The chemical problem at this site was how to cover a surface that mixed greasy and charged side chains, most of them on loops. The target was a HIT domain-containing protein from Pseudomonadota, and the binder was a nanobody. Structures and binding outcomes alike were computer predictions, with no measurement behind them.

The target sequence: MPACPLCDTPGGTILWQDDFCRVVLADEPDYPGFLRVILAAHVKEMSDLAPADQQRLLQVVLATEAALREVVAPHKVNLASLGNLVPHLHWHVIPRFTDDPHFPNAVWGVRQRDTPRAAAPDLDARLGAALRRRLGRAQETE

The starting nanobody: EVQLVESGGGVVQPGGSLRLSCVASRIDLEFIIMAWYRQTPGNQRDWLATIDVDGNTEYADSVKGRFTVSRDNAKNTVYLQMNSLRPEDTALYYCRDALGFYWGQGTLVTVSS

Predicted structure:
């Protein structure tokens, strides 16, 4: 049936990757620093993973949140695993500011304001470095 | 594979109008919140409008009153009606789903005298 965009493409700019999962910077113009942790295998639900793999994926999610807090210093981080449109395990890791377009709503909720936020030019590099310090080098070739 | 294809761009004089279309294939837009963005050279893509599954709409201040987003689920299409166009509306126009998994390739609108 329809191809899975997370199987067929990286799902964003890869900042860190190993055999199990990857951390990408999503193409979200309204939210610079919007990250996704994407499982390599096409698995629908967290409970379809063995307990050790559930723990491993969540450890990457939490390392990703820590990297985001270090580099971007948001007011809050939102963590969400959805998948209604793309049933391939991924976690959104989202930097929130009190003046962002949707605050206090979820980023998929009702917009509250039109306040563009520019991305710093070196955001990719700084996030990648912070991730490598926390997760180590795996199959990275930079 | 899922595709979103924008069309209807072109060259128009200031004060003119254009209607953009975003046609989806291999995905049913009936259940999807859709949005329009635009991009000028050297800049980030800017949000313009969103339309939810019930037809409720939101607009950026810069286009409110001039642009109207609508949907036709029977044709699996979302539209952007652009009126009172100005040179600063010149941009590449994109549609996407609200979750950001699918982007169109864009249609160029040029507003010049």
């Amino acid at each position: 049936m329809p191809a899975c965009p997370l199987c067929d493409t990286p799902g964003g700019t890869i900042l860190w990757q190993d055999d199990f999962c990857r951390v990408v910077l999503a193409d979200e113009p309204d939210y610079p620093g919007f990250l996704r942790v994407i499982l390599a295998a096409h698995v629908k639900e967290m409970s379809d993973l063995a307990p050790a793999d559930q723990q491993r994926l969540l450890q990457v999610v939490l390392a990703t949140e820590a990297a985001l807090r270090e580099v971007v210093a948001p007011h809050k981080v939102n963590l969400a695993s959805l998948g209604n449109l793309v049933p391939h395990l991924h976690w959104h890791v989202i930097p929130r500011f009190t003046d962002d377009p949707h605050f206090p709503n979820a980023v998929w909720g009702v917009r509250q304001r039109d306040t563009p936020r520019a991305a710093a030019p070196d955001l990719d590099a700084r996030l990648g470095a912070a991730l490598r310090r926390r997760l180590g080098r795996a199959q990275e070739t930079e | 594979e899922v595709q979103l294809v924008e069309s209807g761009g072109g060259v128009v004089q200031p004060g003119g109008s254009l209607r953009l279309s975003c046609v989806a294939s291999r995905i049913d837009l009936e259940f999807i919140i859709m949005a329009w963005y635009r991009q000028t050279p050297g800049n980030q893509r800017d949000w313009l409008a969103t339309i939810d599954v019930d037809g409720n709409t939101e607009y950026a201040d810069s286009v409110k009153g001039r642009f109207t987003v609508s949907r036709d689920n029977a044709k699996n299409t979302v539209y952007l009606q652009m009126n009172s166009l100005r040179p600063e509306d010149t941009a590449l126009y994109y549609c996407r789903d609200a979750l950001g998994f699918y982007w169109g390739q864009g249609t160029l609108v040029t507003v010049s005298s």

Residues were numbered sequentially along each chain, without an antibody numbering scheme. The nanobody's CDR3 lay against the target's P5, L6, E28, R36, L85, V86, H90 and W108, while its framework met D27, P29, D30 and R111. Each edit was made to the incumbent, the best design so far, and judged against it.

Round one changed F to I at position 101 in CDR3, and the calculation strongly disfavored it. The phenylalanine had nestled against the target's L6, R36, V86 and H90; with isoleucine, the complex could not be modelled reliably. A smaller, branched hydrophobe probably could not replace the broad ring.

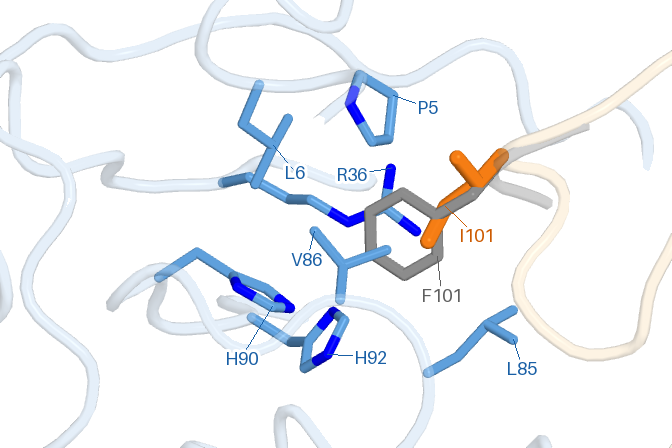
F to I at position 101, overlaid on the incumbent's pose near target L6, R36, V86 and H90, with the old side chain gray, the new one orange and the target blue. Each close-up shows one of several predicted models, with close polar atoms joined by dashes; the discussion ignores those that don't recur across predictions.

Round two, Y to L at position 102 in CDR3, gave a far poorer predicted binder. The tyrosine had rested on the target's P5 and L85, and the leucine variant had no dependable pose. Aromatic rings stack well on proline, which may be what leucine lacked.

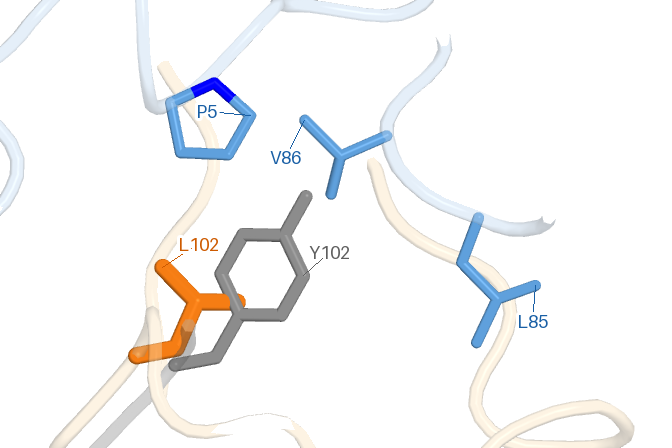
Y to L at position 102, beside target P5, L85 and V86.

In round three, R to V at position 96 in CDR3 was predicted to diminish binding sharply. The arginine had formed a salt bridge with the target's E28, which short, uncharged valine could not supply. The variant's placement was uncertain, so that explanation remained an inference.

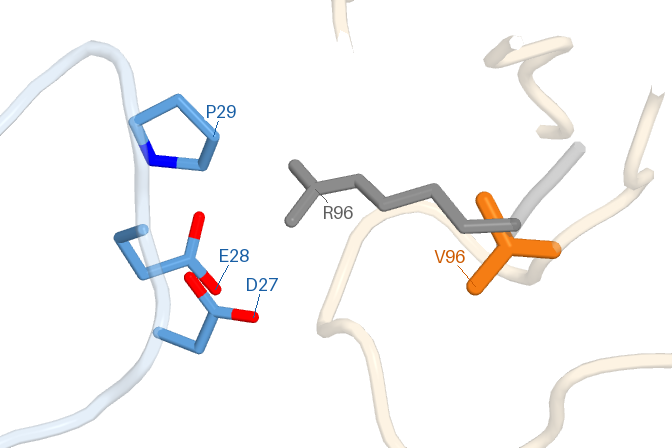
R to V at position 96, beside target D27, E28 and P29.

With A to G at position 98 in CDR3, round four, the modelled interaction got weaker. Both residues only grazed the target's W108. Elsewhere, the binder's W103 gained a hydrogen bond to the backbone of target D27, while its Y102 lost contact with target L85. Glycine may have loosened the loop.

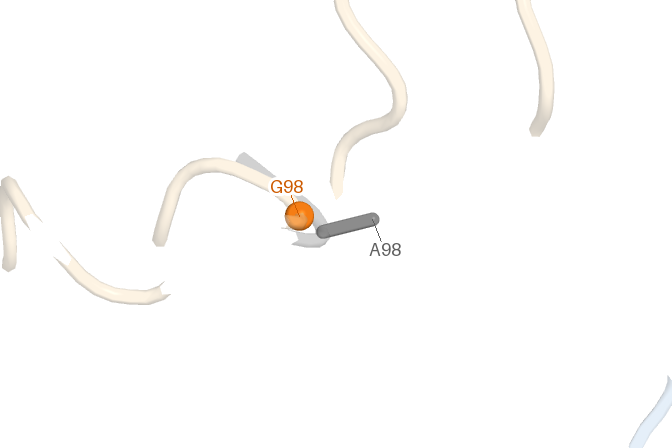
A to G at position 98, with no target residue close enough to be drawn.

Round five tried Y to D at position 102, which was expected to be a much weaker binder. No trustworthy pose emerged. Replacing the ring with a small carboxylate presumably left the target's nonpolar P5 and L85 without a suitable partner.

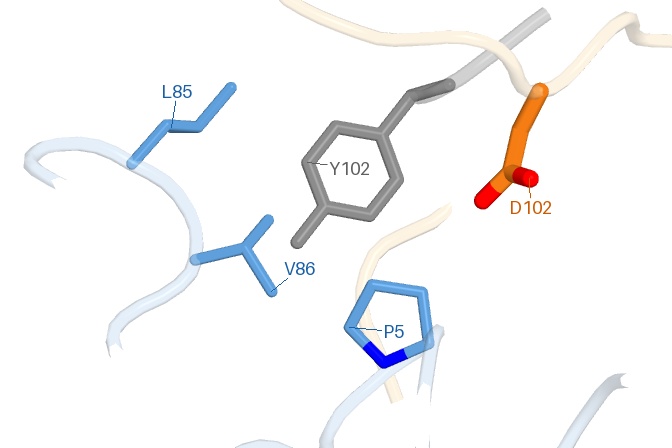
Y to D at position 102, overlaid on the incumbent's pose near target P5, L85 and V86.

Round six, G to Y at position 100 in CDR3, was heavily disfavored by the calculation. The glycine had only brushed the target's E28, and the tyrosine variant could not be placed with confidence. Perhaps there was no room for a ring, or the loop needed a backbone shape that glycine adopts easily.

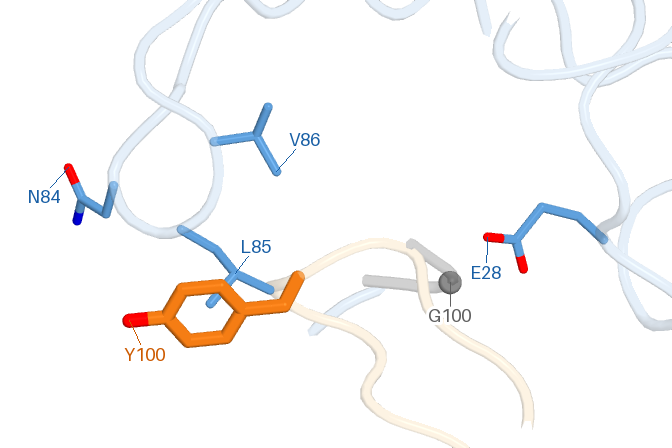
G to Y at position 100, overlaid on the incumbent's pose near target E28, N84, L85 and V86.

In round seven, R to Y at position 96 made a far poorer predicted binder. Again the pose was unreliable. Tyrosine offered bulk and a hydrogen bond donor but no positive charge for the target's E28, suggesting that size alone was insufficient.

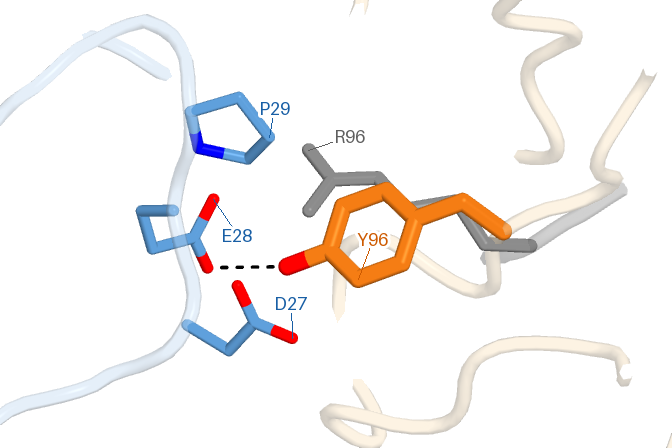
R to Y at position 96, beside target D27, E28 and P29.

Round eight changed E to F at position 58 in CDR2, and the modelled interaction got weaker. The glutamate had lain against the target's R111 and hydrogen-bonded to its backbone; phenylalanine gave up both and touched V110 instead. The binder's Y37 and W47 gained packing against target D30 and D114, respectively, but this apparently did not repay the loss.

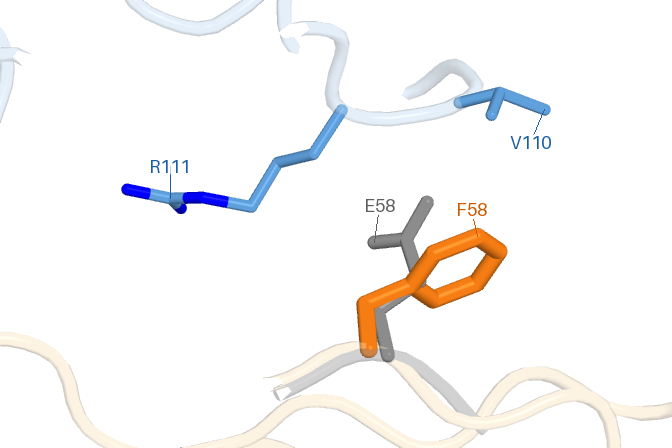
E to F at position 58, beside target V110 and R111.

Round nine, I to R at position 32 in CDR1, was predicted to diminish binding greatly. Isoleucine had made a hydrophobic contact with the target's L85, whereas the arginine variant found no convincing pose. A charged group was probably costly to bury against leucine.

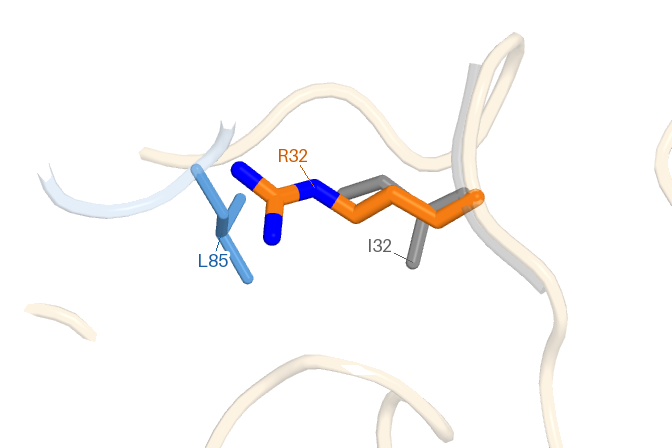
I to R at position 32, overlaid on the incumbent's pose near target L85.

In round ten, F to S at position 101 was expected to give a much weaker binder. The resulting model was too uncertain to read. Small, polar serine would likely have left empty the space that the ring had filled among the target's L6, R36, V86 and H90.

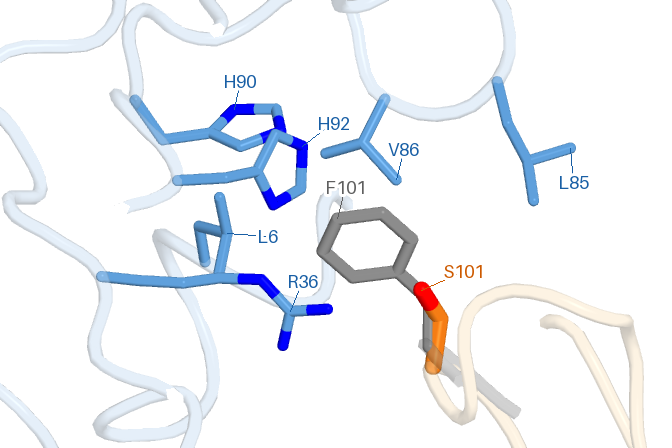
F to S at position 101, overlaid on the incumbent's pose near target L6, R36, V86 and H90.

Round eleven changed A to I at position 98, and the calculation favored it. Where alanine had scarcely reached the target's W108, isoleucine packed against it. Together with the glycine result, this suggested that the position rewarded nonpolar bulk. The I98 design became the incumbent.

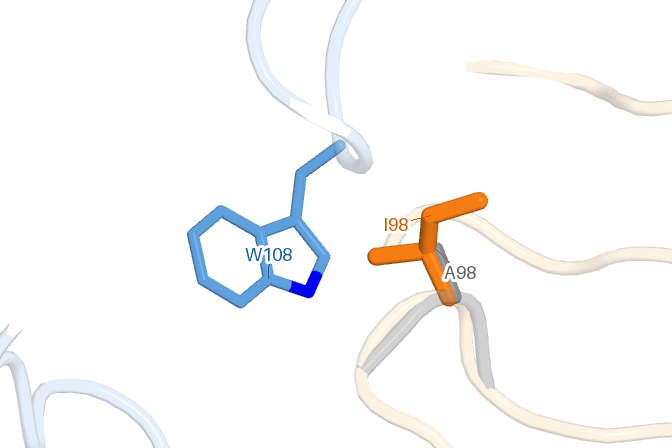
A to I at position 98, beside target W108.

Round twelve, E to Q at position 58, was predicted to boost binding. In the incumbent, glutamate touched the target's V110 and R111 and hydrogen-bonded to the R111 backbone. Glutamine kept both interactions with R111, though this model lacked the V110 contact, so the contacts did not explain the gain. A neutral amide may simply have been cheaper to strip of water while preserving the bond that phenylalanine had lost. Q58 was carried forward alongside I98.

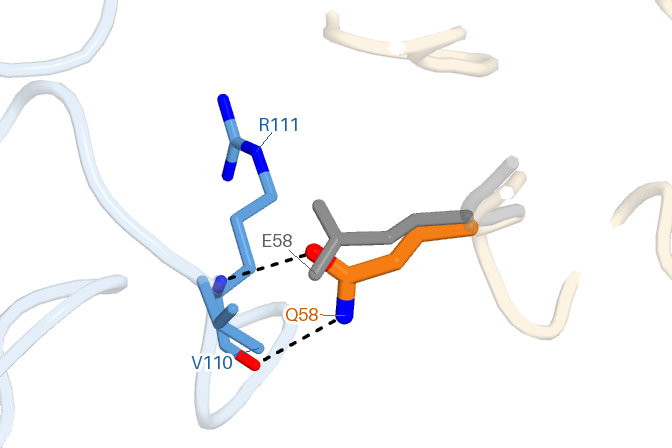
E to Q at position 58, beside target V110 and R111.

In round thirteen, L to Y at position 99 in CDR3 gave a better predicted binder. Both residues sat against the target's L85 and W108 and hydrogen-bonded through their own backbone to its R36. The partners were unchanged, but a flat ring plausibly covered them more fully. Y99 joined the incumbent.

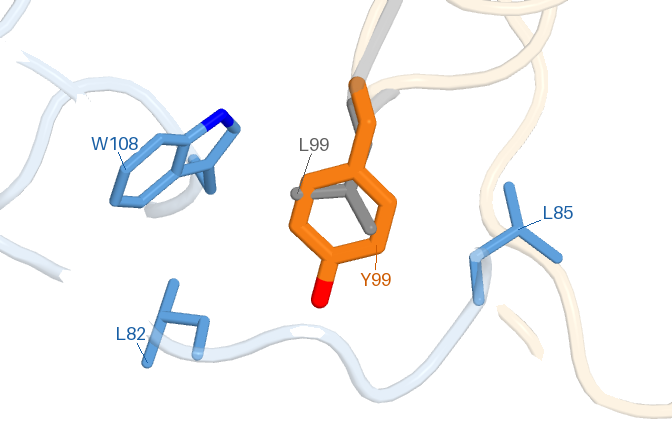
L to Y at position 99, beside target L82, L85 and W108.

Round fourteen, Y to F at position 99, left predicted binding about the same. Phenylalanine retained the backbone bond to the target's R36 and the packing with L85 and W108. This implied that the ring mattered and the hydroxyl added little. The incumbent kept its tyrosine.

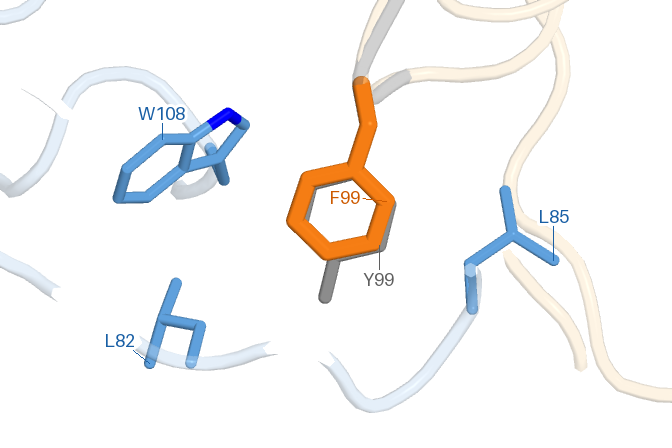
Y to F at position 99, beside target L82, L85 and W108.

With Y to W at position 102, round fifteen, the modelled interaction was essentially unchanged. Tryptophan stayed on the target's P5 and traded L85 for V86, while the binder's D97 also lost touch with L85. Set against leucine and aspartate, this pointed to a preference for an aromatic ring. The edit was not kept.

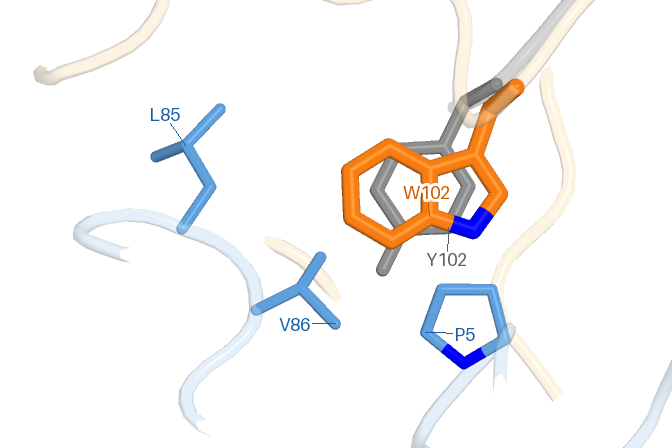
Y to W at position 102, beside target P5, L85 and V86.

Round sixteen tried R to G at position 96, and the calculation strongly disfavored it. Glycine had no side chain to pair with the target's E28, and no credible pose was found, consistent with a need for the salt bridge.

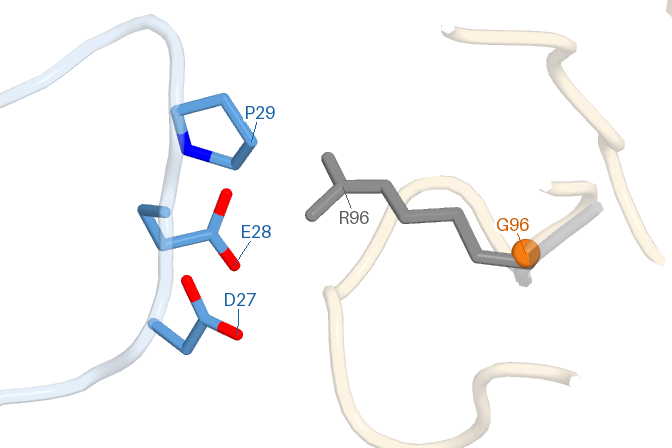
R to G at position 96, beside target D27, E28 and P29.

Round seventeen repeated R to V at position 96, now in the updated incumbent, and again gave a far poorer predicted binder. The pose was once more uncertain. The edits accumulated elsewhere apparently could not make up for losing the charge pair with the target's E28.

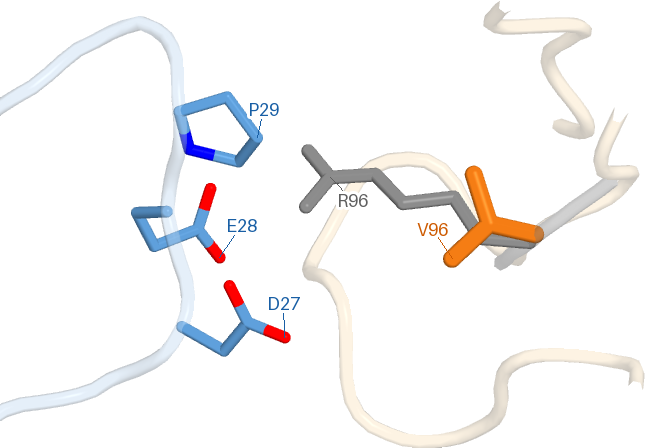
R to V at position 96, overlaid on the incumbent's pose near target D27, E28 and P29.

In round eighteen, D to N at position 97 in CDR3 was predicted to diminish binding. Aspartate had leaned on the target's L85; asparagine made no consistent target contact. The binder's Y99 lost its backbone bond to target R36, and its Y102 left L85 to touch and hydrogen-bond with target T9. The binder's W47 also picked up target D114. Such scattered changes suggested that aspartate had helped hold the loop in shape.

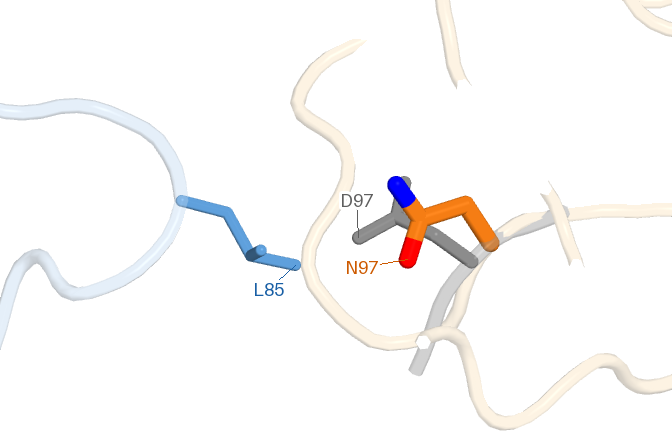
D to N at position 97, beside target L85.

The best design overall carried three edits: E to Q at position 58, A to I at position 98 and L to Y at position 99. It was a far better predicted binder than the start, with a confidently modelled interface in which its Q58 also touched the target's V110.

Its sequence: EVQLVESGGGVVQPGGSLRLSCVASRIDLEFIIMAWYRQTPGNQRDWLATIDVDGNTQYADSVKGRFTVSRDNAKNTVYLQMNSLRPEDTALYYCRDIYGFYWGQGTLVTVSS

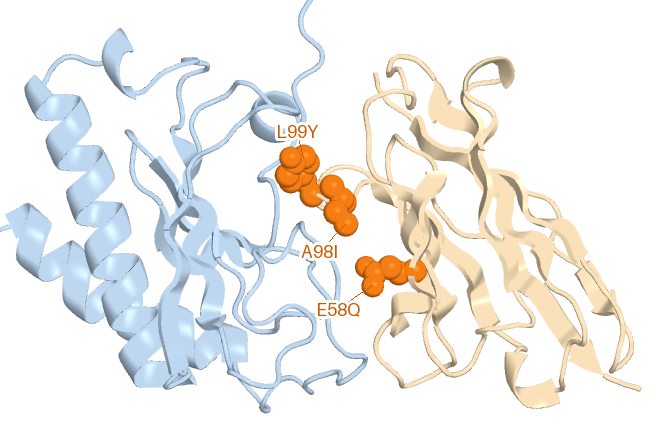
The whole final complex, with the target pale blue, the binder pale orange and the side chains that differ from the start as orange spheres.

What the predictions favored against this target was a ring-rich CDR3 backed by specific polar contacts. That meant phenylalanine at binder position 101 against the target's L6, R36, V86 and H90, tyrosine or tryptophan at 102 over P5, and tyrosine or phenylalanine at 99 against L85 and W108. Isoleucine suited position 98, facing target W108, and position 32, facing L85. Arginine at 96 paired with target E28, glutamine at 58 bonded to the backbone of target R111, and D97 and G100 were best left in place. The binder's framework residues Y37, R45, W47 and W103 also lined the interface but were never varied.

The predictions argued against removing the positive charge at 96, giving up the rings at 101 or 102, and putting charged residues at 32 or 102 beside the target's L85. They also disfavored rings at 58 or 100, glycine at 98 and asparagine at 97.